# A minibinder against an HPr-rel-A system PqqD family protein

The binder covered a run of short strands and turns near the target's N-terminus, where aromatic side chains and open backbone groups offered both packing and hydrogen bonds, and continued onto a neighbouring helical surface. The target was an HPr-rel-A system PqqD family protein from unclassified Bacteroidota, possibly a single domain of it.

Target sequence: MQINKNIAISDSGFLFNPATGESYSLNTTGTELLNLIKEGKTLDEITSIFIEKYDTDKITVEKDYQDFTEVIMQYNLSESDAK

Starting binder, 94 residues: SNNPLLQPPAYYTIEDAEFMLKSTKKYVEEEGIDDPDVLEAIALLERIVALARRLGDDAMKEAGRYLSGVKHAAEHVKGLKKVLKELEEKLANQ

Here is the predicted structure of the unmutated complex.
Amino acid sequence: MQINKNIAISDSGFLFNPATGESYSLNTTGTELLNLIKEGKTLDEITSIFIEKYDTDKITVEKDYQDFTEVIMQYNLSESDAK
Amino acid sequence: SNNPLLQPPAYYTIEDAEFMLKSTKKYVEEEGIDDPDVLEAIALLERIVALARRLGDDAMKEAGRYLSGVKHAAEHVKGLKKVLKELEEKLANQ
């Protein structure tokens, strides 16, 4: 997954588009996912980190990742004017 | 995992506002935006955030609607001037 490079992302999980003014807050899990994606981590790497760090399993992490990417893609389409 | 993962913020903290301003200024520089009304809106927001840091996060409640990045910044100049005046009056009453 690629994040639109115009999106500014704080360490606290605040997302802001300086071109459009749209902003969103992530929960703690979403903030960690986003930061790992920005670092270039793969889904497999993210899954290993979350299983080791939390009481969770691979299927749950992969679903959370899928849900996250669907929301982010919807936001990025709004930024691109869907042309 | 918690849903929703991503939602509109309920309000902006001072730290959020400072992050938004830094990001907006960087974007303006990178894109070469020189619209005087956009630049004025950014300057007004900088003053508002500085006052909010002295007054507390609640001061950002009225200013939050004007944290719009570039797209609507020029339209917000009048509202930003009103918010700035209100915050200056609050500080003077402390």

The structures were models, and each binding outcome was a computational estimate that has not been tested by measurement.

At the start, the binder's extended N-terminal loop made backbone hydrogen bonds with target Ser25 and Asn27. Its first helix lay across target Phe14 and Phe16, and a later loop met the target's turn from Pro18 to Gly21. Each candidate carried one replacement and was compared with the incumbent, the best design up to that point.

## Tyr27Met

Tyr27Met left predicted binding about the same. In the binder's first helix, the tyrosine had rested against target Pro18 and Ala19, and methionine kept both contacts. This small nonpolar patch apparently did not require a ring or a hydroxyl. The starting design remained the incumbent.

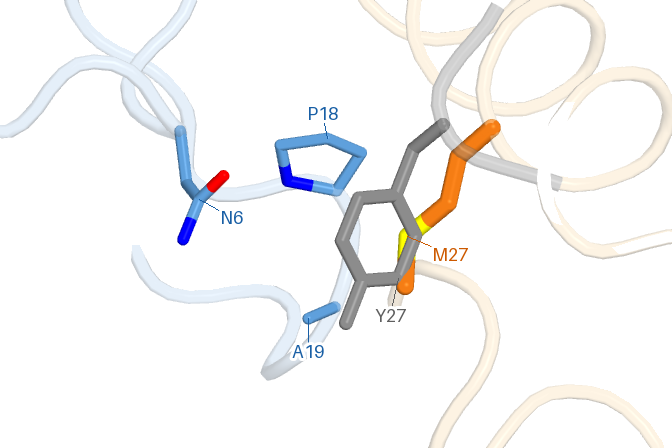
Tyr27Met beside target Asn6, Pro18 and Ala19, with the old side chain gray, the new one orange and target residues blue. Here and below, any dashes link polar atoms that lie close in one sampled model; only those that persist from model to model count as bonds in the text.

## Phe19Met

With Phe19Met, predicted binding was again little changed. The binder's phenylalanine, also in the first helix, had spread across target Ala8, Ile9, Ser10 and Phe14, whereas methionine reached only Ala8 and Phe14. The smaller footprint carried no evident cost but brought no advantage, so Phe19 stayed.

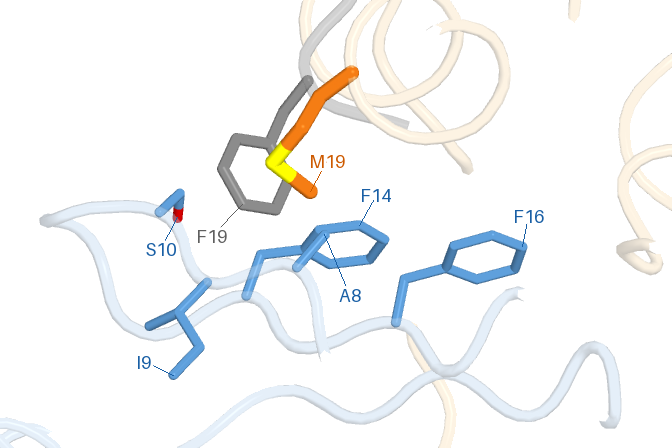
Phe19Met with target Ala8, Ile9, Ser10, Phe14 and Phe16.

## Leu5Met

Predicted binding was stronger with Leu5Met, which became the incumbent. In the binder's N-terminal loop, leucine had packed against target Thr29, Asp67 and Phe68. Methionine kept the backbone hydrogen bond to target Asn27 and the contacts with Thr29 and Phe68, gave up Asp67, and added packing against Asn27, Gly30 and Asp64. Nearby, the backbone of binder Asn3 gained a hydrogen bond to target Asn27. An unbranched, flexible side chain may have let the whole loop settle more comfortably.

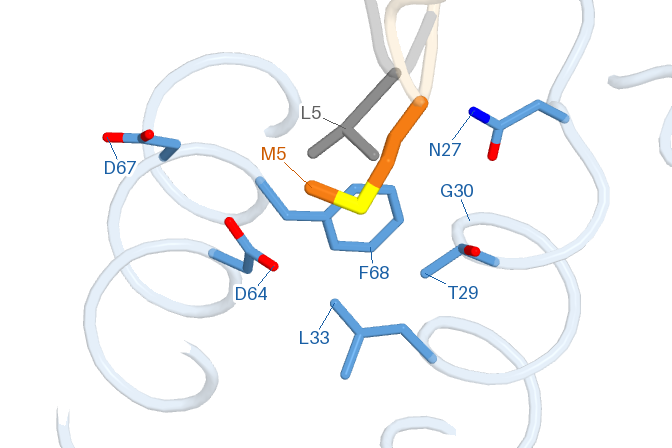
Leu5Met among target Asn27, Thr29, Gly30, Leu33, Asp64, Asp67 and Phe68.

## Ala41Arg

Ala41Arg was expected to help, and it was carried forward alongside Met5. The alanine, in the binder's second helix, had made no persistent contact, while arginine was long enough to hydrogen-bond to the backbone of target Pro18. Its guanidinium group is a good donor for an exposed carbonyl in a turn.

The surrounding interface shifted too. Binder Ala73 gained a backbone hydrogen bond to target Thr20, and binder Ser68 lost its own to target Gly21. Binder Phe19 reached target Phe16 as binder Ser23 left it. The benefit may therefore have come from this reseating as well as from the arginine's own bond.

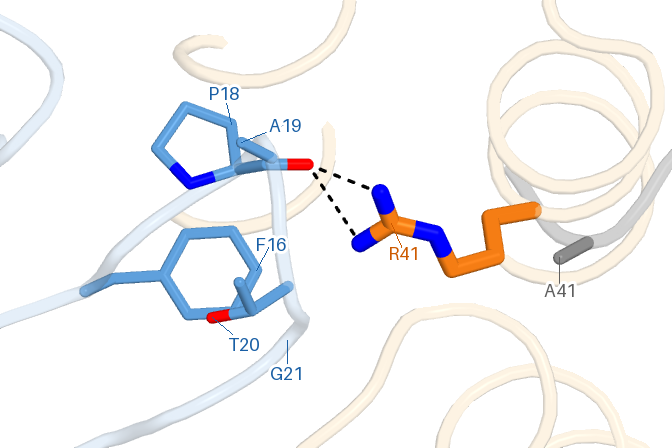
Ala41Arg near target Phe16, Pro18, Ala19, Thr20 and Gly21, with the old binder superimposed on the new pose.

## Met20Leu

Met20Leu gave weaker predicted binding and was dropped. From the binder's first helix, both side chains packed against target Phe14 and Phe16, so the contacts alone did not explain the difference. Methionine's flexibility and polarizable sulfur may have suited those rings better than a branched leucine did.

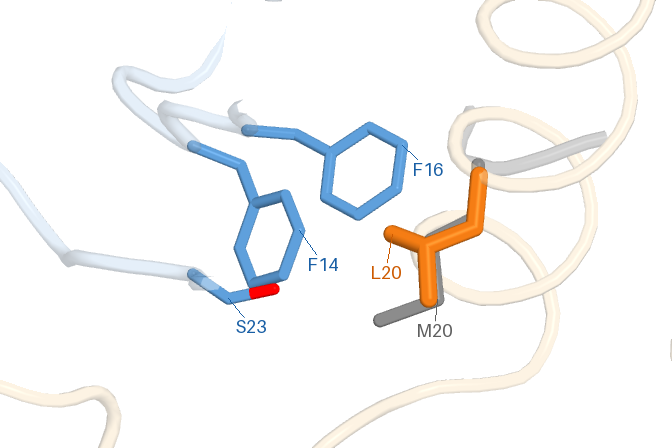
Met20Leu with target Phe14, Phe16 and Ser23.

## Glu15Met

Glu15Met was expected neither to help nor to hurt. The glutamate, in the binder's first helix, had only grazed target Ser12, and methionine found no lasting partner. A hydrophobic side chain at this edge seemed to have nothing to bury itself against, and Glu15 was retained.

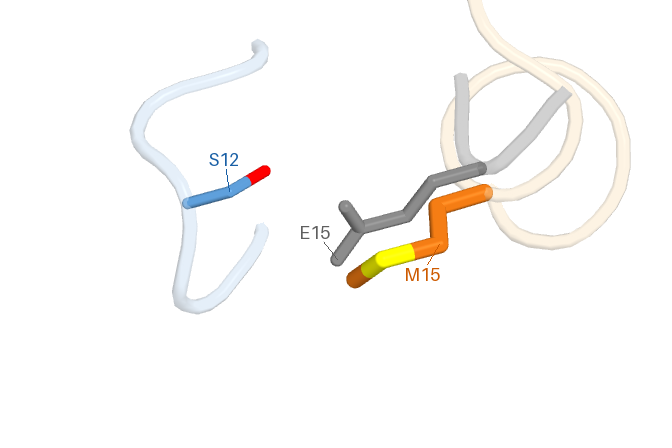
Glu15Met near target Ser12.

## His76Phe

Predicted binding held roughly level with His76Phe. Histidine in the binder's fourth helix had lain against target Phe16 and Gly21, and phenylalanine did the same. Either flat ring appeared able to cover this spot, with no benefit from extra hydrophobicity. The incumbent kept its histidine.

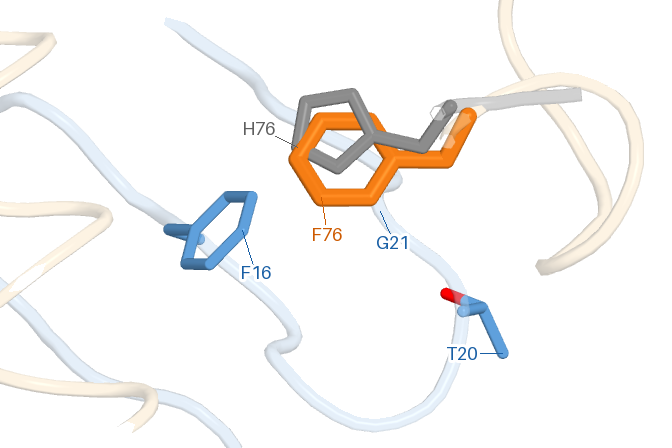
His76Phe against target Phe16, Thr20 and Gly21.

## Ala73Met

Ala73Met made no appreciable difference to predicted binding and was set aside. This residue of the binder's fourth helix held target Thr20 through a hydrogen bond between the two backbones. Methionine preserved that bond, but its longer side chain added no contact.

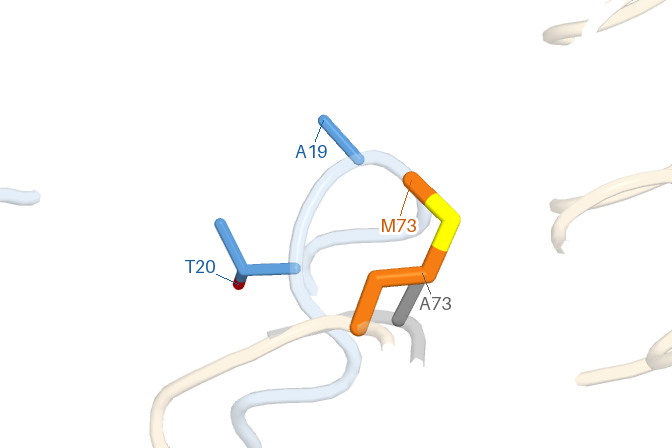
Ala73Met beside target Ala19 and Thr20.

## Pro9Ala

For Pro9Ala, predicted binding stayed close to the incumbent's. Proline in the binder's N-terminal loop had packed against target Ser23 and Tyr24. Alanine kept that packing and, having the amide hydrogen that proline lacks, added a backbone hydrogen bond to target Ser23. Elsewhere, binder Met5 lost touch with target Leu33, and binder Phe19 with target Phe16. Those losses, or a more mobile loop, may have offset the new bond. Pro9 remained.

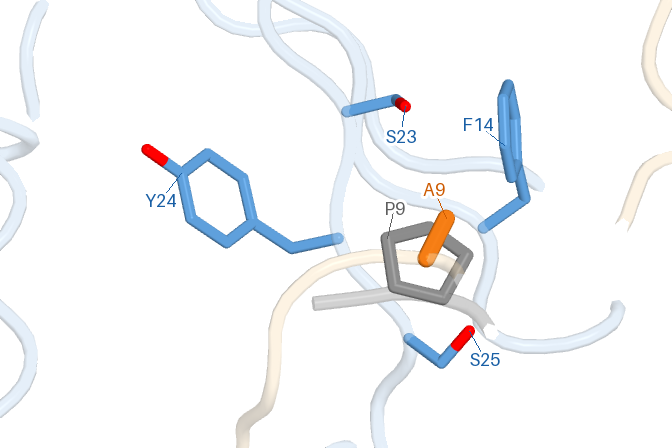
Pro9Ala with target Phe14, Ser23, Tyr24 and Ser25.

## Tyr12Lys

Tyr12Lys was expected to hurt, and it was not kept. Just ahead of the binder's first helix, the tyrosine had both packed against target Phe14 and hydrogen-bonded to target Ser23. Lysine still touched Phe14 but lost the hydrogen bond, and binder Phe19 slipped off target Phe16. A rigid ring tipped with a hydroxyl probably served these neighbouring partners better than a flexible, charged chain could.

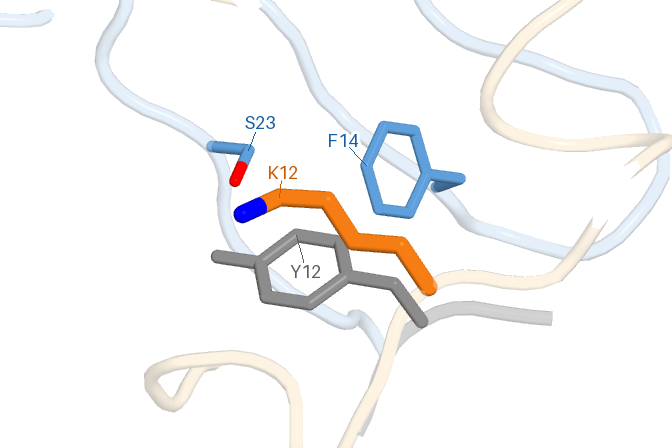
Tyr12Lys beside target Phe14 and Ser23.

## Met5Tyr

Predicted binding was much weaker with Met5Tyr, so Met5 stayed. Locally the tyrosine looked well engaged: it retained the backbone bond to target Asn27 and most of methionine's packing, reached target Phe50, and hydrogen-bonded to target Asp64.

Its neighbours, however, were disturbed. Binder Asn3 exchanged its hydrogen bond to target Asn27 for one to the backbone of target Asp67, and binder Leu6 lost its packing on target Ile72 and Tyr75. The bulky ring may have fitted only by pulling the rest of the loop out of place.

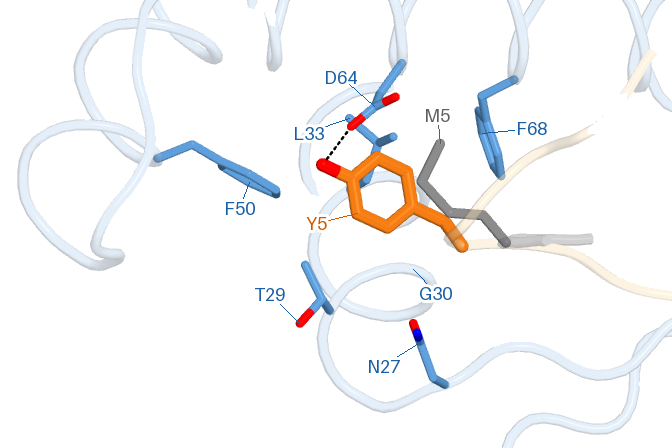
Met5Tyr among target Asn27, Thr29, Gly30, Leu33, Phe50, Asp64 and Phe68.

## Ala73Lys

Ala73Lys left predicted binding essentially where it was. Like alanine, lysine made the backbone hydrogen bond to target Thr20, and its positive charge found no partner on the target. The incumbent was unchanged.

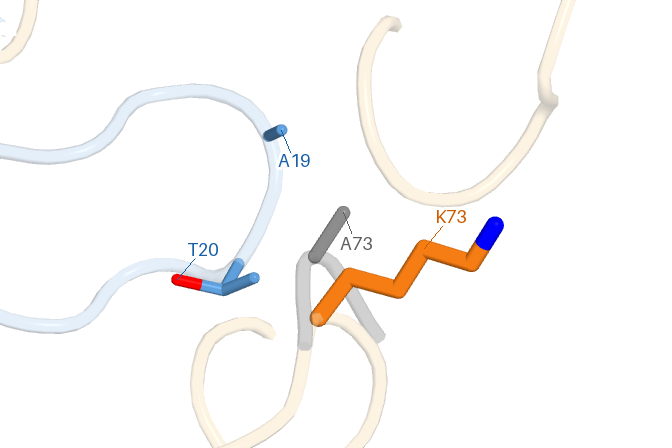
Ala73Lys near target Ala19 and Thr20.

## Ala73Asn

No clear change in predicted binding followed from Ala73Asn. The backbone bond to target Thr20 persisted, and the side-chain amide added nothing. With small, hydrophobic, charged and polar residues all performing alike, this binder position appeared to act through its main chain. Ala73 was kept.

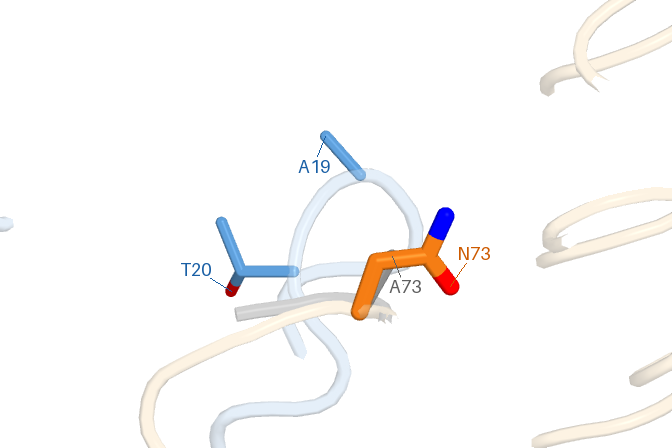
Ala73Asn with target Ala19 and Thr20.

## Asp16Glu

Asp16Glu was predicted to bind about as well as the incumbent and was not adopted. Aspartate in the binder's first helix had leaned on target Phe14, as did glutamate. The extra methylene preserved the charge and brought no new partner within reach.

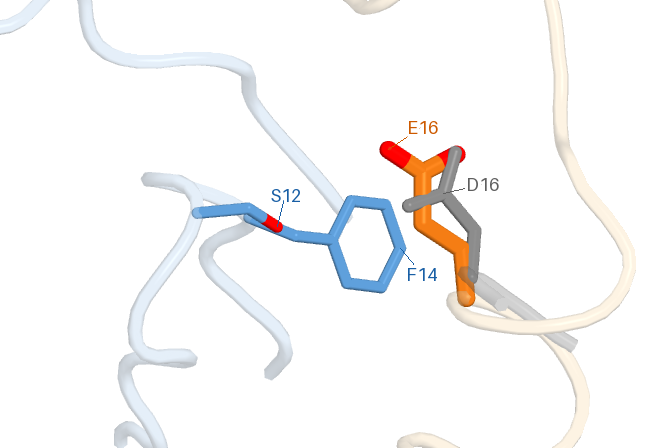
Asp16Glu beside target Ser12 and Phe14.

## Met5Glu

Met5Glu made predicted binding stronger and took over as the incumbent. Methionine had packed against target Asn27, Thr29, Gly30, Leu33, Asp64 and Phe68. Glutamate withdrew from all of these except Asn27, to which it kept the backbone-to-backbone bond and added another hydrogen bond through its main chain.

The loop rearranged around it. Binder Pro4 gave up a backbone hydrogen bond to target Asn27 and gained packing on target Thr29 and Leu33, while the backbone of binder Asn3 bonded to Thr29. A charged side chain, poorly suited to burial, may have favored an arrangement in which proline covered the nonpolar patch. Taken with leucine, methionine and tyrosine, this suggested that the seating of the whole loop mattered more than how much surface residue 5 touched.

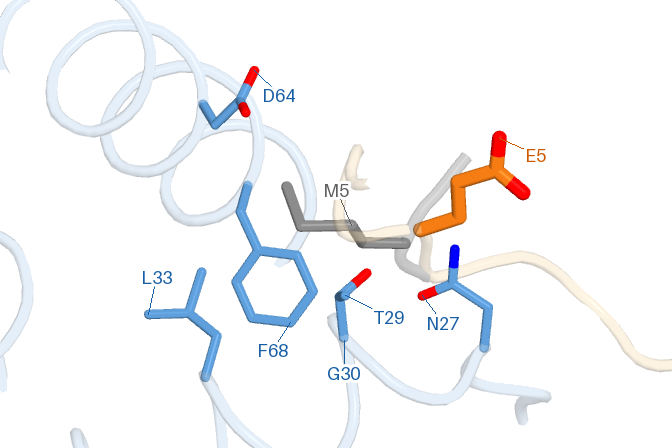
Met5Glu with target Asn27, Thr29, Gly30, Leu33, Asp64 and Phe68.

## Asn3Met

Asn3Met was about neutral for predicted binding, and Asn3 stayed. Near the binder's N-terminus, asparagine had hydrogen-bonded to target Asn27 and Thr29 through its backbone. Methionine did likewise, which suggested that the side chain contributed little.

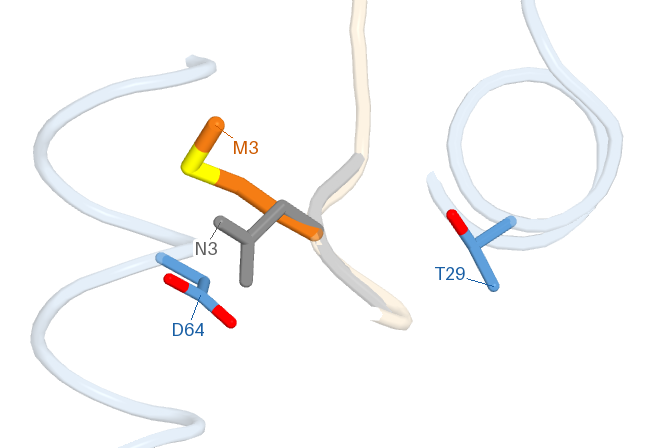
Asn3Met near target Thr29 and Asp64.

## The resulting design

The best design overall was Leu5Glu/Ala41Arg, with position 5 having passed through methionine on the way. Its predicted binding was much stronger than that of the starting design, and its interface was modelled with confidence.

Final binder sequence: SNNPELQPPAYYTIEDAEFMLKSTKKYVEEEGIDDPDVLERIALLERIVALARRLGDDAMKEAGRYLSGVKHAAEHVKGLKKVLKELEEKLANQ

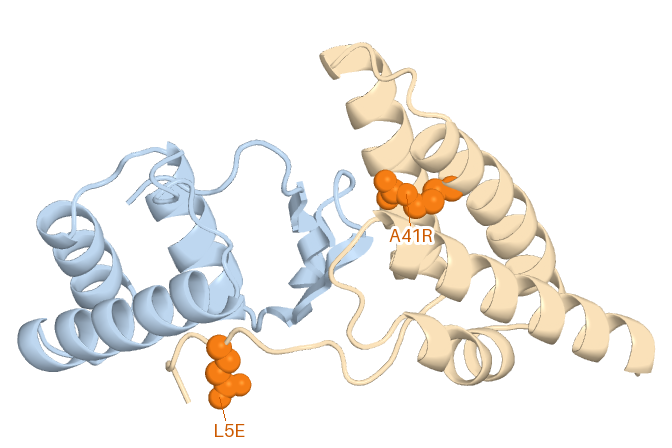
The whole final complex, with the target pale blue, the binder pale orange and the side chains that differ from the start shown as orange spheres.

## What this target wants from a binder

The predictions favored an extended N-terminal loop held by backbone hydrogen bonds from binder residues 2, 3, 5 and 7 to target Ser25, Asn27 and Thr29. Glutamate was the best residue tried at position 5, leaving binder Pro4 to cover target Thr29, Leu33, Asp64 and Phe68. Binder Leu6 sat among target Tyr24, Leu26, Phe68, Val71, Tyr75 and Leu77, although neither it nor Pro4 was varied.

Over target Phe14 and Phe16, the models preferred a flexible methionine at binder position 20, with tyrosine at 12 bridging target Phe14 and Ser23. Binder positions 19 and 27 accepted an aromatic residue or methionine, and 76 accepted either ring tried. At the target's turn, the predictions favored a long hydrogen-bond donor, arginine, at binder position 41 to reach the Pro18 backbone, while position 73 seemed to need only its main chain to hold target Thr20.

The replacements to avoid, on these predictions, were a bulky tyrosine at binder position 5 above all, then lysine at 12 and branched leucine at 20. Methionine at the peripheral or backbone-bonded positions 3, 15 and 73 offered no expected gain.